The target was a DUF1330 domain-containing protein from Hyphomicrobiales: MPALVIAEVRPRAAEKLGEYSAAAASTIAAFGGEFVHRGKFVEALSGSTTGHGLGIIRFPDLQAAKDWFMSPEYQAIAPLREEAADMSFRLYEVAG

The starting design was a 92-residue minibinder: SLEEKLEKQLKEEIAMAKEFFDYVEKLLNNPEEAPFDQIEFLFDQGENMYDEAKQLLKENPSFKKYSKQIDDLKKKSDILKEGVKELAKALQ

Backbone model:
């Protein structure tokens, strides 16, 4: 069963976010992940919120997604991620 | 104060939008430096900051002294949007 990682991004630094995105893409691909959607925040349909960039990453299964996130390669760029943005990640299992 | 917090937020959003637009402009001038979807994503982040700044100004007319900076961001956004569209077309 495929897995989705939902990333929401509140940027802090444009160039750092570019650097992070490039480095992260390599680590995602190494675990069979791929971006299936990127999204631009438009508006909150309910509640109050600020804009959040959206990334949706598909992995072959939950274990691949978990292994990616915990990998030494991905964890090594976590300091760059923190400089670049406030990011949250949520993991879902989806029907194929 | 609330007004001081909102004004600080507005200044940060304007500065951030400009930072993203300047970086996207650099990438559009050197498109081999990043994949297209990354350029588009970075542009969208700048647009989000610009939209937030624009909304904050609309809700707080006392901040109208920032109108020129918002107008400048709009001009830059319009130019970059066309640049992103042209790059997308060239890659198809």
């Amino acid at each position: 069963m495929p897995a989705l990682v939902i990333a929401e991004v509140r940027p802090r630094a444009a160039e750092k976010l570019g650097e992070y995105s490039a480095a992260a893409a390599s680590t995602i691909a190494a675990f069979g992940g791929e971006f299936v959607h990127r999204g631009k925040f438009v508006e909150a349909l309910s509640g109050s919120t600020t804009g959040h960039g959206l990334g949706i990453i598909r992995f072959p299964d939950l274990q691949a997604a978990k292994d990616w996130f915990m990998s030494p390669e991905y964890q090594a760029i976590a300091p760059l991620r923190e400089e670049a943005a406030d990011m949250s990640f949520r993991l879902y299992e989806v029907a194929g | 104060s609330l007004e001081e917090k909102l004004e600080k937020q507005l200044k940060e959003e304007i500065a951030m939008a400009k930072e993203f637009f300047d970086y996207v402009e650099k990438l559009l001038n050197n498109p081999e430096e990043a994949p297209f979807d990354q350029i588009e994503f970075l542009f969208d982040q700048g647009e989000n900051m610009y939209d937030e700044a624009k909304q904050l100004l609309k809700e707080n007319p006392s901040f109208k002294k920032y109108s020129k900076q918002i107008d400048d961001l709009k001009k830059k956004s319009d130019i970059l949007k066309e640049g992103v569209k042209e790059l997308a077309k060239a890659l198809q």

The site on the target ran from Val9 and Pro11 to a helix carrying Ala14, Leu17 and Gly18, and took in a strand bearing Phe35 and Gly39. Among these largely nonpolar residues sat the positive charges of Arg10, Arg12, Arg38 and Lys40, and the negative charge of Glu15. The binder faced this surface with its first two helices. All structures and binding effects described here were computed, not measured.

The first design changed aspartate 44 to tyrosine and glutamate 52 to aspartate, both in helix 2, and was predicted to perform on par with the starting sequence. Tyr44 kept the contact with target Lys40 and added Gly39, while the shorter Asp52 lost the salt bridge to target Arg10. A gain may have offset a loss. Neither mutation was kept.

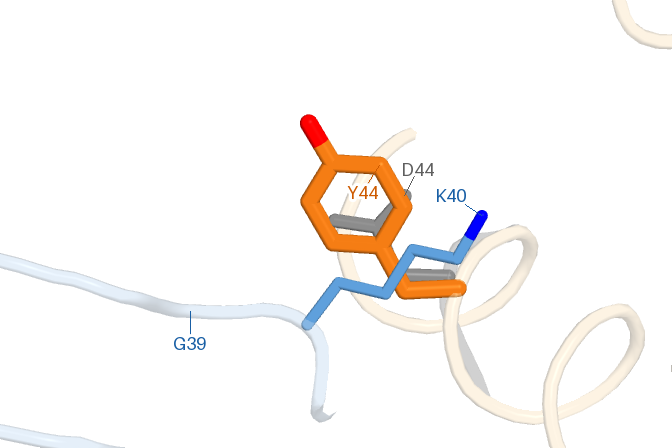
Aspartate 44 to tyrosine beside target Gly39 and Lys40, with the old side chain gray, the new one orange and target residues blue. Throughout, dashed lines are the polar contacts of just the one model drawn; only those that persist from model to model count as bonds in the text.

Changing tyrosine 23 to threonine and aspartate 44 to histidine appeared unfavorable to modelled binding. In helix 1, Tyr23 had rested against target Ala14 and Glu15, which the smaller threonine no longer held, and His44 only grazed target Lys40. The starting design remained the parent sequence, the best so far and the base for further mutations.

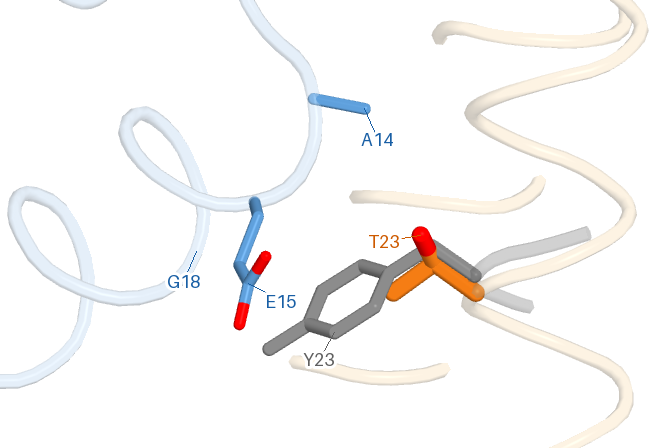
Tyrosine 23 to threonine, with target Ala14, Glu15 and Gly18.

The expected effect of glutamate 13 to aspartate with glutamate 47 to lysine was stronger binding. Asp13, in helix 1, preserved the salt bridge to target Arg10. Lys47, in helix 2, replaced a salt bridge to target Lys40 with a close pairing of like charges. These contacts did not explain the gain, but both mutations were carried forward.

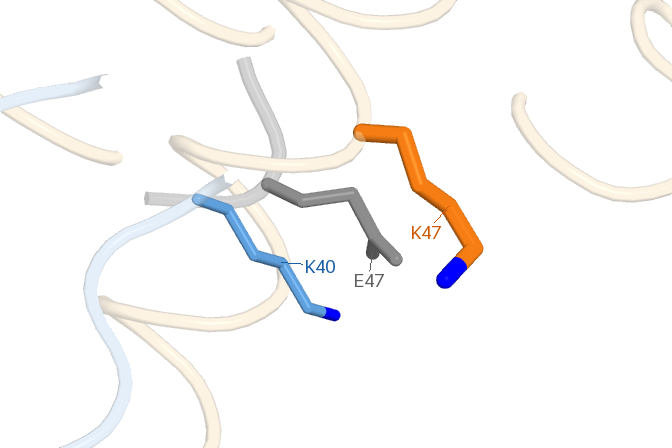
Glutamate 47 to lysine, with target Lys40.

Compared with the parent sequence, the binder carrying aspartate 37 to proline and glutamine 38 to valine showed a gain in predicted affinity. Val38 gave up a hydrogen bond to the backbone of target Gly18 and lay against Gly18 and Ser21. Pro37 made no lasting contact, though proline often suits the start of a helix, here helix 2. The binder also shifted, bringing its Pro35 to target Ala22 and its Glu40 into a salt bridge with target Arg38. Either mutation could have been responsible, and both were kept.

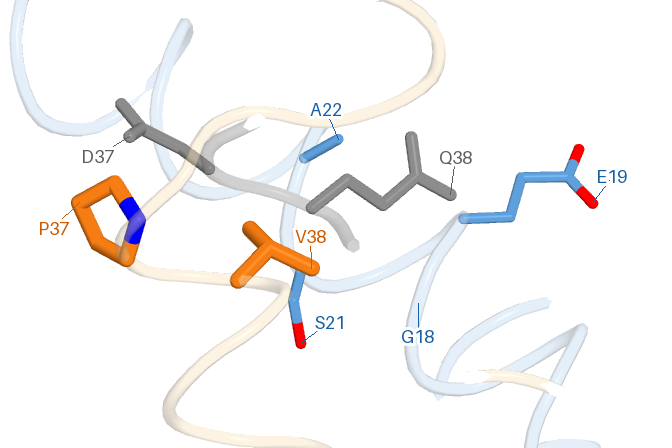
Glutamine 38 to valine and aspartate 37 to proline, with target Gly18, Ser21 and Ala22.

With leucine 42 to glutamine and methionine 49 to arginine, the modelled binder held the target far less firmly. Leu42, in helix 2, had covered target Leu17 and Gly18. Glutamine gained a hydrogen bond to the backbone of target Ala14 but left Leu17, and Arg49 hardly reached target Pro11, where methionine had sat. Polar side chains probably suited these nonpolar spots poorly, and the pair was dropped.

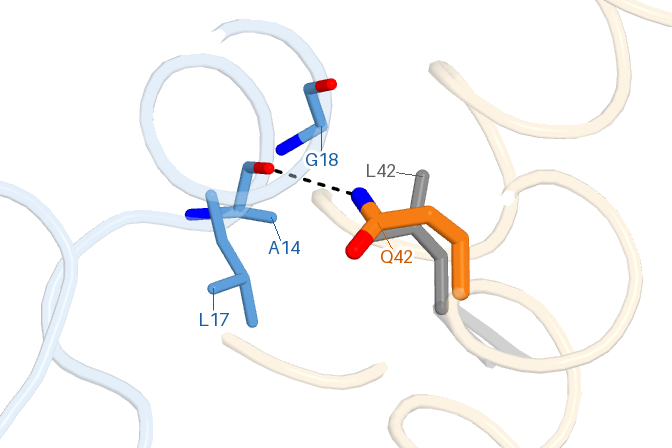
Leucine 42 to glutamine, with target Ala14, Leu17 and Gly18.

The design changing glutamate 19 to arginine and phenylalanine 43 to valine was computed to perform far worse than the parent sequence and was set aside. Binder Glu19, in helix 1, had hydrogen-bonded to the backbone of target Ala14, which arginine merely brushed. Ala14 lies at the start of a helix, where exposed backbone amides generally welcome an acid. Val43 lost only a faint contact with target Arg38, although removing the ring might also have disturbed the binder's own packing.

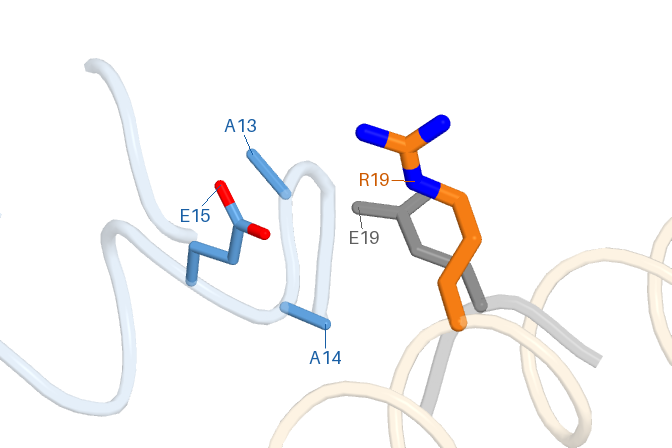
Glutamate 19 to arginine, with target Ala13, Ala14 and Glu15.

The variant with proline 35 to methionine and leucine 42 to tyrosine fared far worse than the parent sequence in the prediction. Pro35, in the loop before helix 2, had touched target Ala22, and Leu42 had met target Leu17 and Gly18. The new binder could not be placed reliably, so crowding by the larger tyrosine was only a guess. Neither mutation was retained.

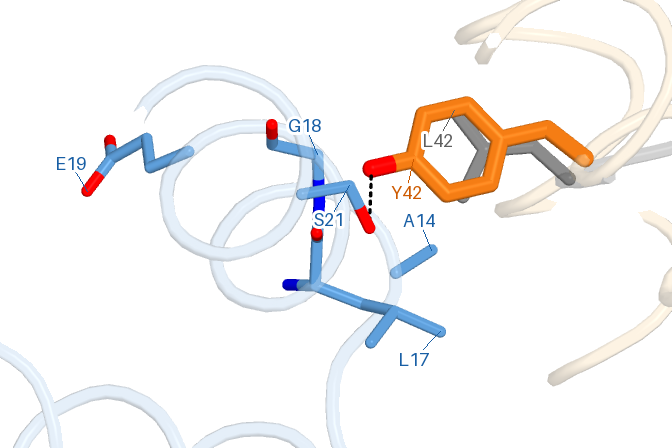
Leucine 42 to tyrosine, with target Ala14, Leu17, Gly18 and Ser21.

Placed in the parent sequence, tyrosine 23 to glutamate and glutamate 40 to aspartate seemed highly unfavorable to predicted binding. Glu23 lost the ring's contact with target Ala14 and put a negative charge beside target Glu15, while the shorter Asp40 lost the salt bridge to target Arg38. Added repulsion and lost attraction may both have counted, and the design was discarded.

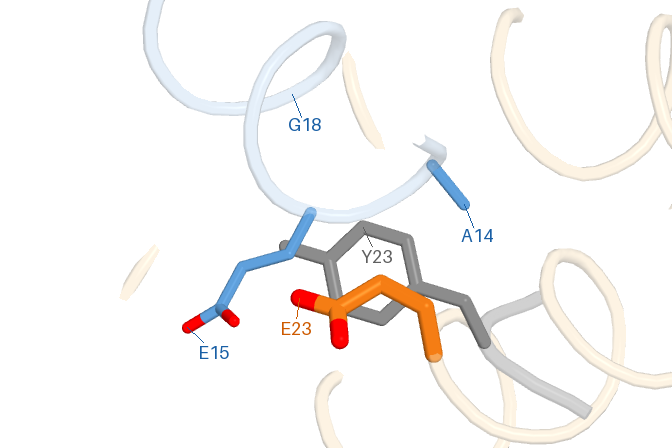
Tyrosine 23 to glutamate, with target Ala14, Glu15 and Gly18.

The computed effect of aspartate 44 to leucine with lysine 47 to glutamate was tighter binding. Leu44 surrendered a salt bridge to target Arg38 but lay along Arg38, Gly39 and Lys40, plausibly because arginine and lysine have long nonpolar stems. Restoring Glu47 recovered its salt bridge to target Lys40, and binder Pro37 and Phe41 both reached target Phe35. The pair entered the parent sequence, with their separate contributions unresolved.

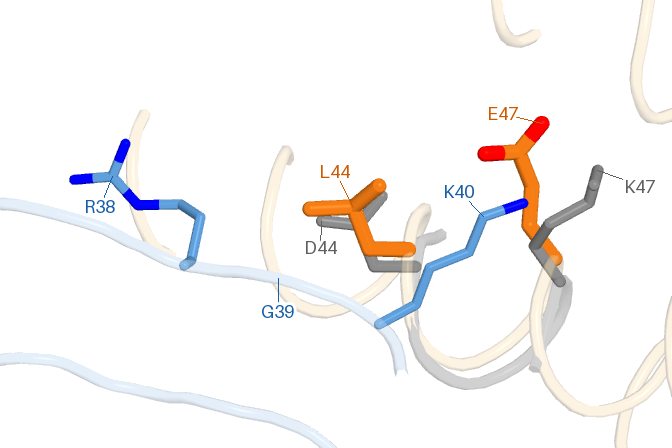
Aspartate 44 to leucine and lysine 47 to glutamate, with target Arg38, Gly39 and Lys40.

Relative to this parent sequence, the binder carrying aspartate 51 to leucine showed a loss of predicted affinity. The leucine, in helix 2, still touched target Lys40 but could not form aspartate's salt bridge with it. Charge pairing apparently mattered more here than contact alone, so Asp51 stayed.

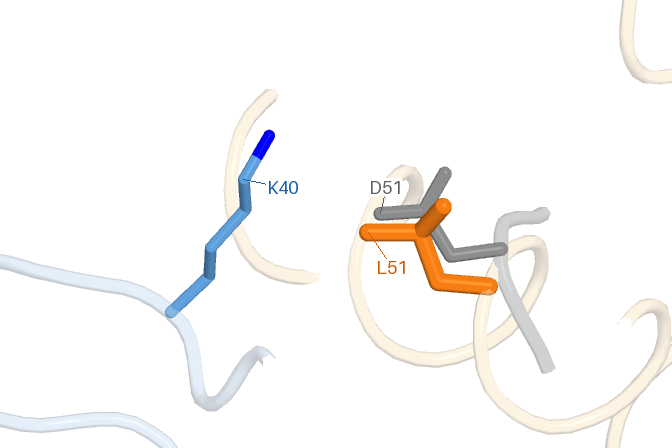
Aspartate 51 to leucine, with target Lys40.

With phenylalanine 20 to isoleucine and leucine 42 to proline, the binder was expected to grip the target far more weakly. Ile20, in helix 1, kept target Pro11 and Ala14 but lost Leu17, while Pro42 kept target Leu17 but lost Gly18. Binder Pro35 and Pro37 also lost contacts, which would fit a proline distorting helix 2 from within. The parent sequence was unchanged.

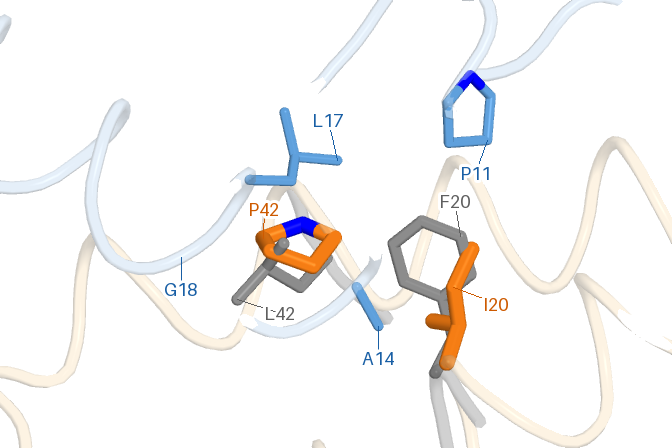
Phenylalanine 20 to isoleucine and leucine 42 to proline, with target Pro11, Ala14, Leu17 and Gly18.

The proline 37 to tyrosine form was predicted to perform worse than the parent sequence. Pro37 had nestled against target Phe35 and Arg38, with a hydrogen bond from its backbone to Arg38. Tyrosine touched target Ala25 and Arg38 without that bond, and both it and binder Phe41 lost contact with target Phe35. The compact proline probably allowed a closer fit, and it stayed.

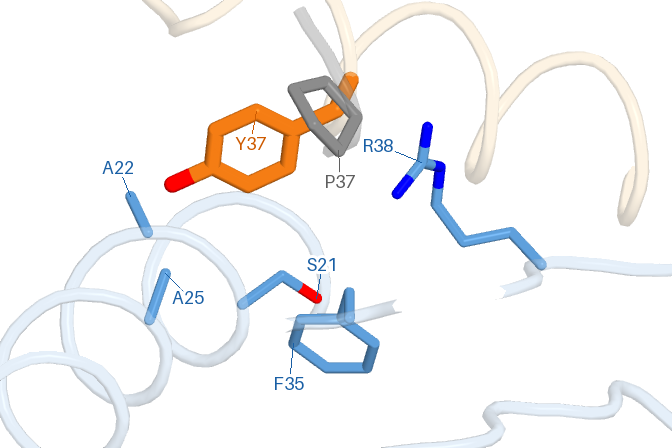
Proline 37 to tyrosine, with target Ala25, Phe35 and Arg38.

The design combining phenylalanine 20 to leucine and leucine 44 to lysine did worse than the parent sequence in modelled binding and was not kept. Leu20 retained target Pro11 and Ala14 but not Leu17. Where Leu44 had spanned target Arg38 through Lys40, lysine only skimmed Gly39, perhaps repelled by the positive charges on either side.

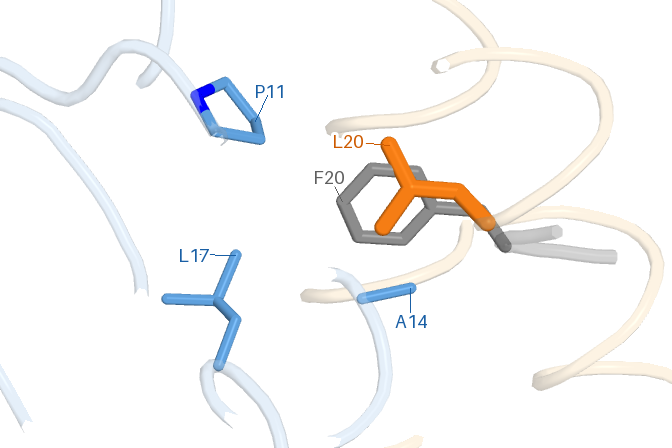
Phenylalanine 20 to leucine, with target Pro11, Ala14 and Leu17.

Glutamate 82 to lysine seemed inconsequential for predicted binding. This position lay in helix 3, and neither side chain engaged the target steadily, which probably explained why reversing the charge mattered so little. Glu82 was retained.

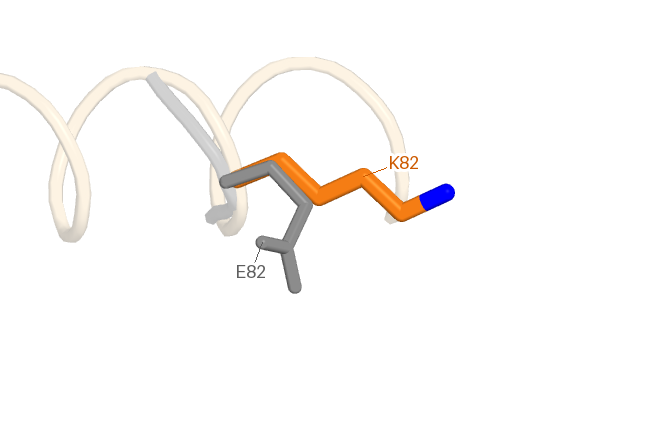
Glutamate 82 to lysine, with no target residue near enough to be drawn.

The expected effect of phenylalanine 20 to leucine on its own was stronger binding, and it joined the parent sequence. Leu20 again kept target Pro11 and Ala14 and lost Leu17. Elsewhere, binder Val38 reached target Ala22, and binder Asn48 hydrogen-bonded to the backbone of target Gly51. The smaller side chain may have let the binder settle differently, though its own contacts did not explain the gain. This result pointed to Lys44 as the liability in the earlier pairing.

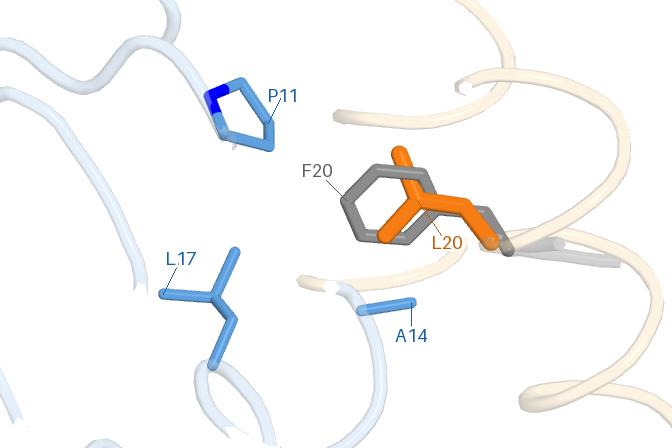
Phenylalanine 20 to leucine, with target Pro11, Ala14 and Leu17.

With phenylalanine 41 to isoleucine, the binder was predicted to hold the target far less firmly. The ring had reached from helix 2 to target Val9, Leu17, Phe35 and Arg38, whereas isoleucine met only Arg38. Being nonpolar was apparently not enough without the ring's size and shape, so binder Phe41 stayed.

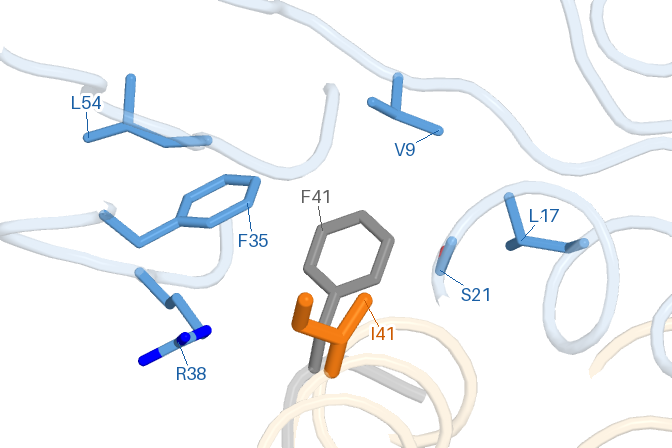
Phenylalanine 41 to isoleucine, with target Val9, Leu17, Phe35 and Arg38.

The best design overall differed from the start by Asp13, Leu20, Pro37, Val38 and Leu44. It was predicted to bind far better than the start, with a confidently modelled interface.

Its sequence was: SLEEKLEKQLKEDIAMAKELFDYVEKLLNNPEEAPFPVIEFLFLQGENMYDEAKQLLKENPSFKKYSKQIDDLKKKSDILKEGVKELAKALQ

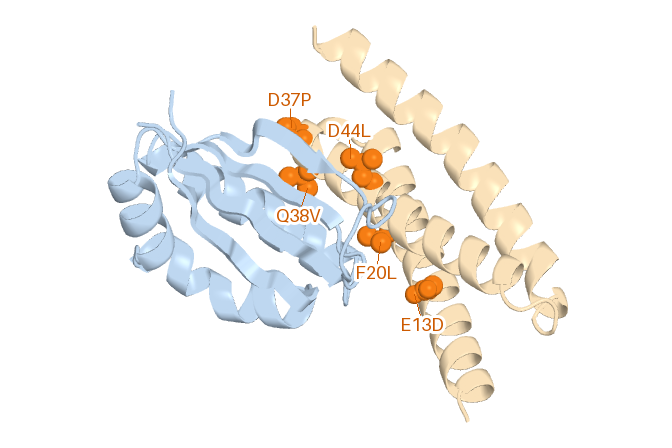
The final complex, with the target pale blue, the binder pale orange and side chains that differ from the start as orange spheres.

Against this target, the predictions favored a nonpolar center on the binder: an aromatic ring at 41 spanning target Val9, Leu17 and Phe35, leucine at 20 against target Pro11 and Ala14, and a compact proline at 37 beside target Arg38. Single mutations supported each of these. Paired mutations gave less direct support to the binder's Tyr23, Val38 and Leu42 along the target helix, its Leu44 along target Arg38 to Lys40, and its Met49 on target Pro11.

Around that center, the best model placed binder acids: Asp13 and Glu52 at target Arg10, Glu40 at target Arg38, Glu47 and Asp51 at target Lys40, and Glu19 at the backbone of target Ala14. Of these, only Asp51 was tested alone. The predictions argued against trading that acid for leucine, replacing the ring at 41 with isoleucine, or putting a bulky tyrosine at 37. With the caution due to paired mutations, they also disfavored positive charge at binder positions 19, 44 and 49, a small or acidic residue at 23, and a polar, bulky or helix-breaking residue at 42.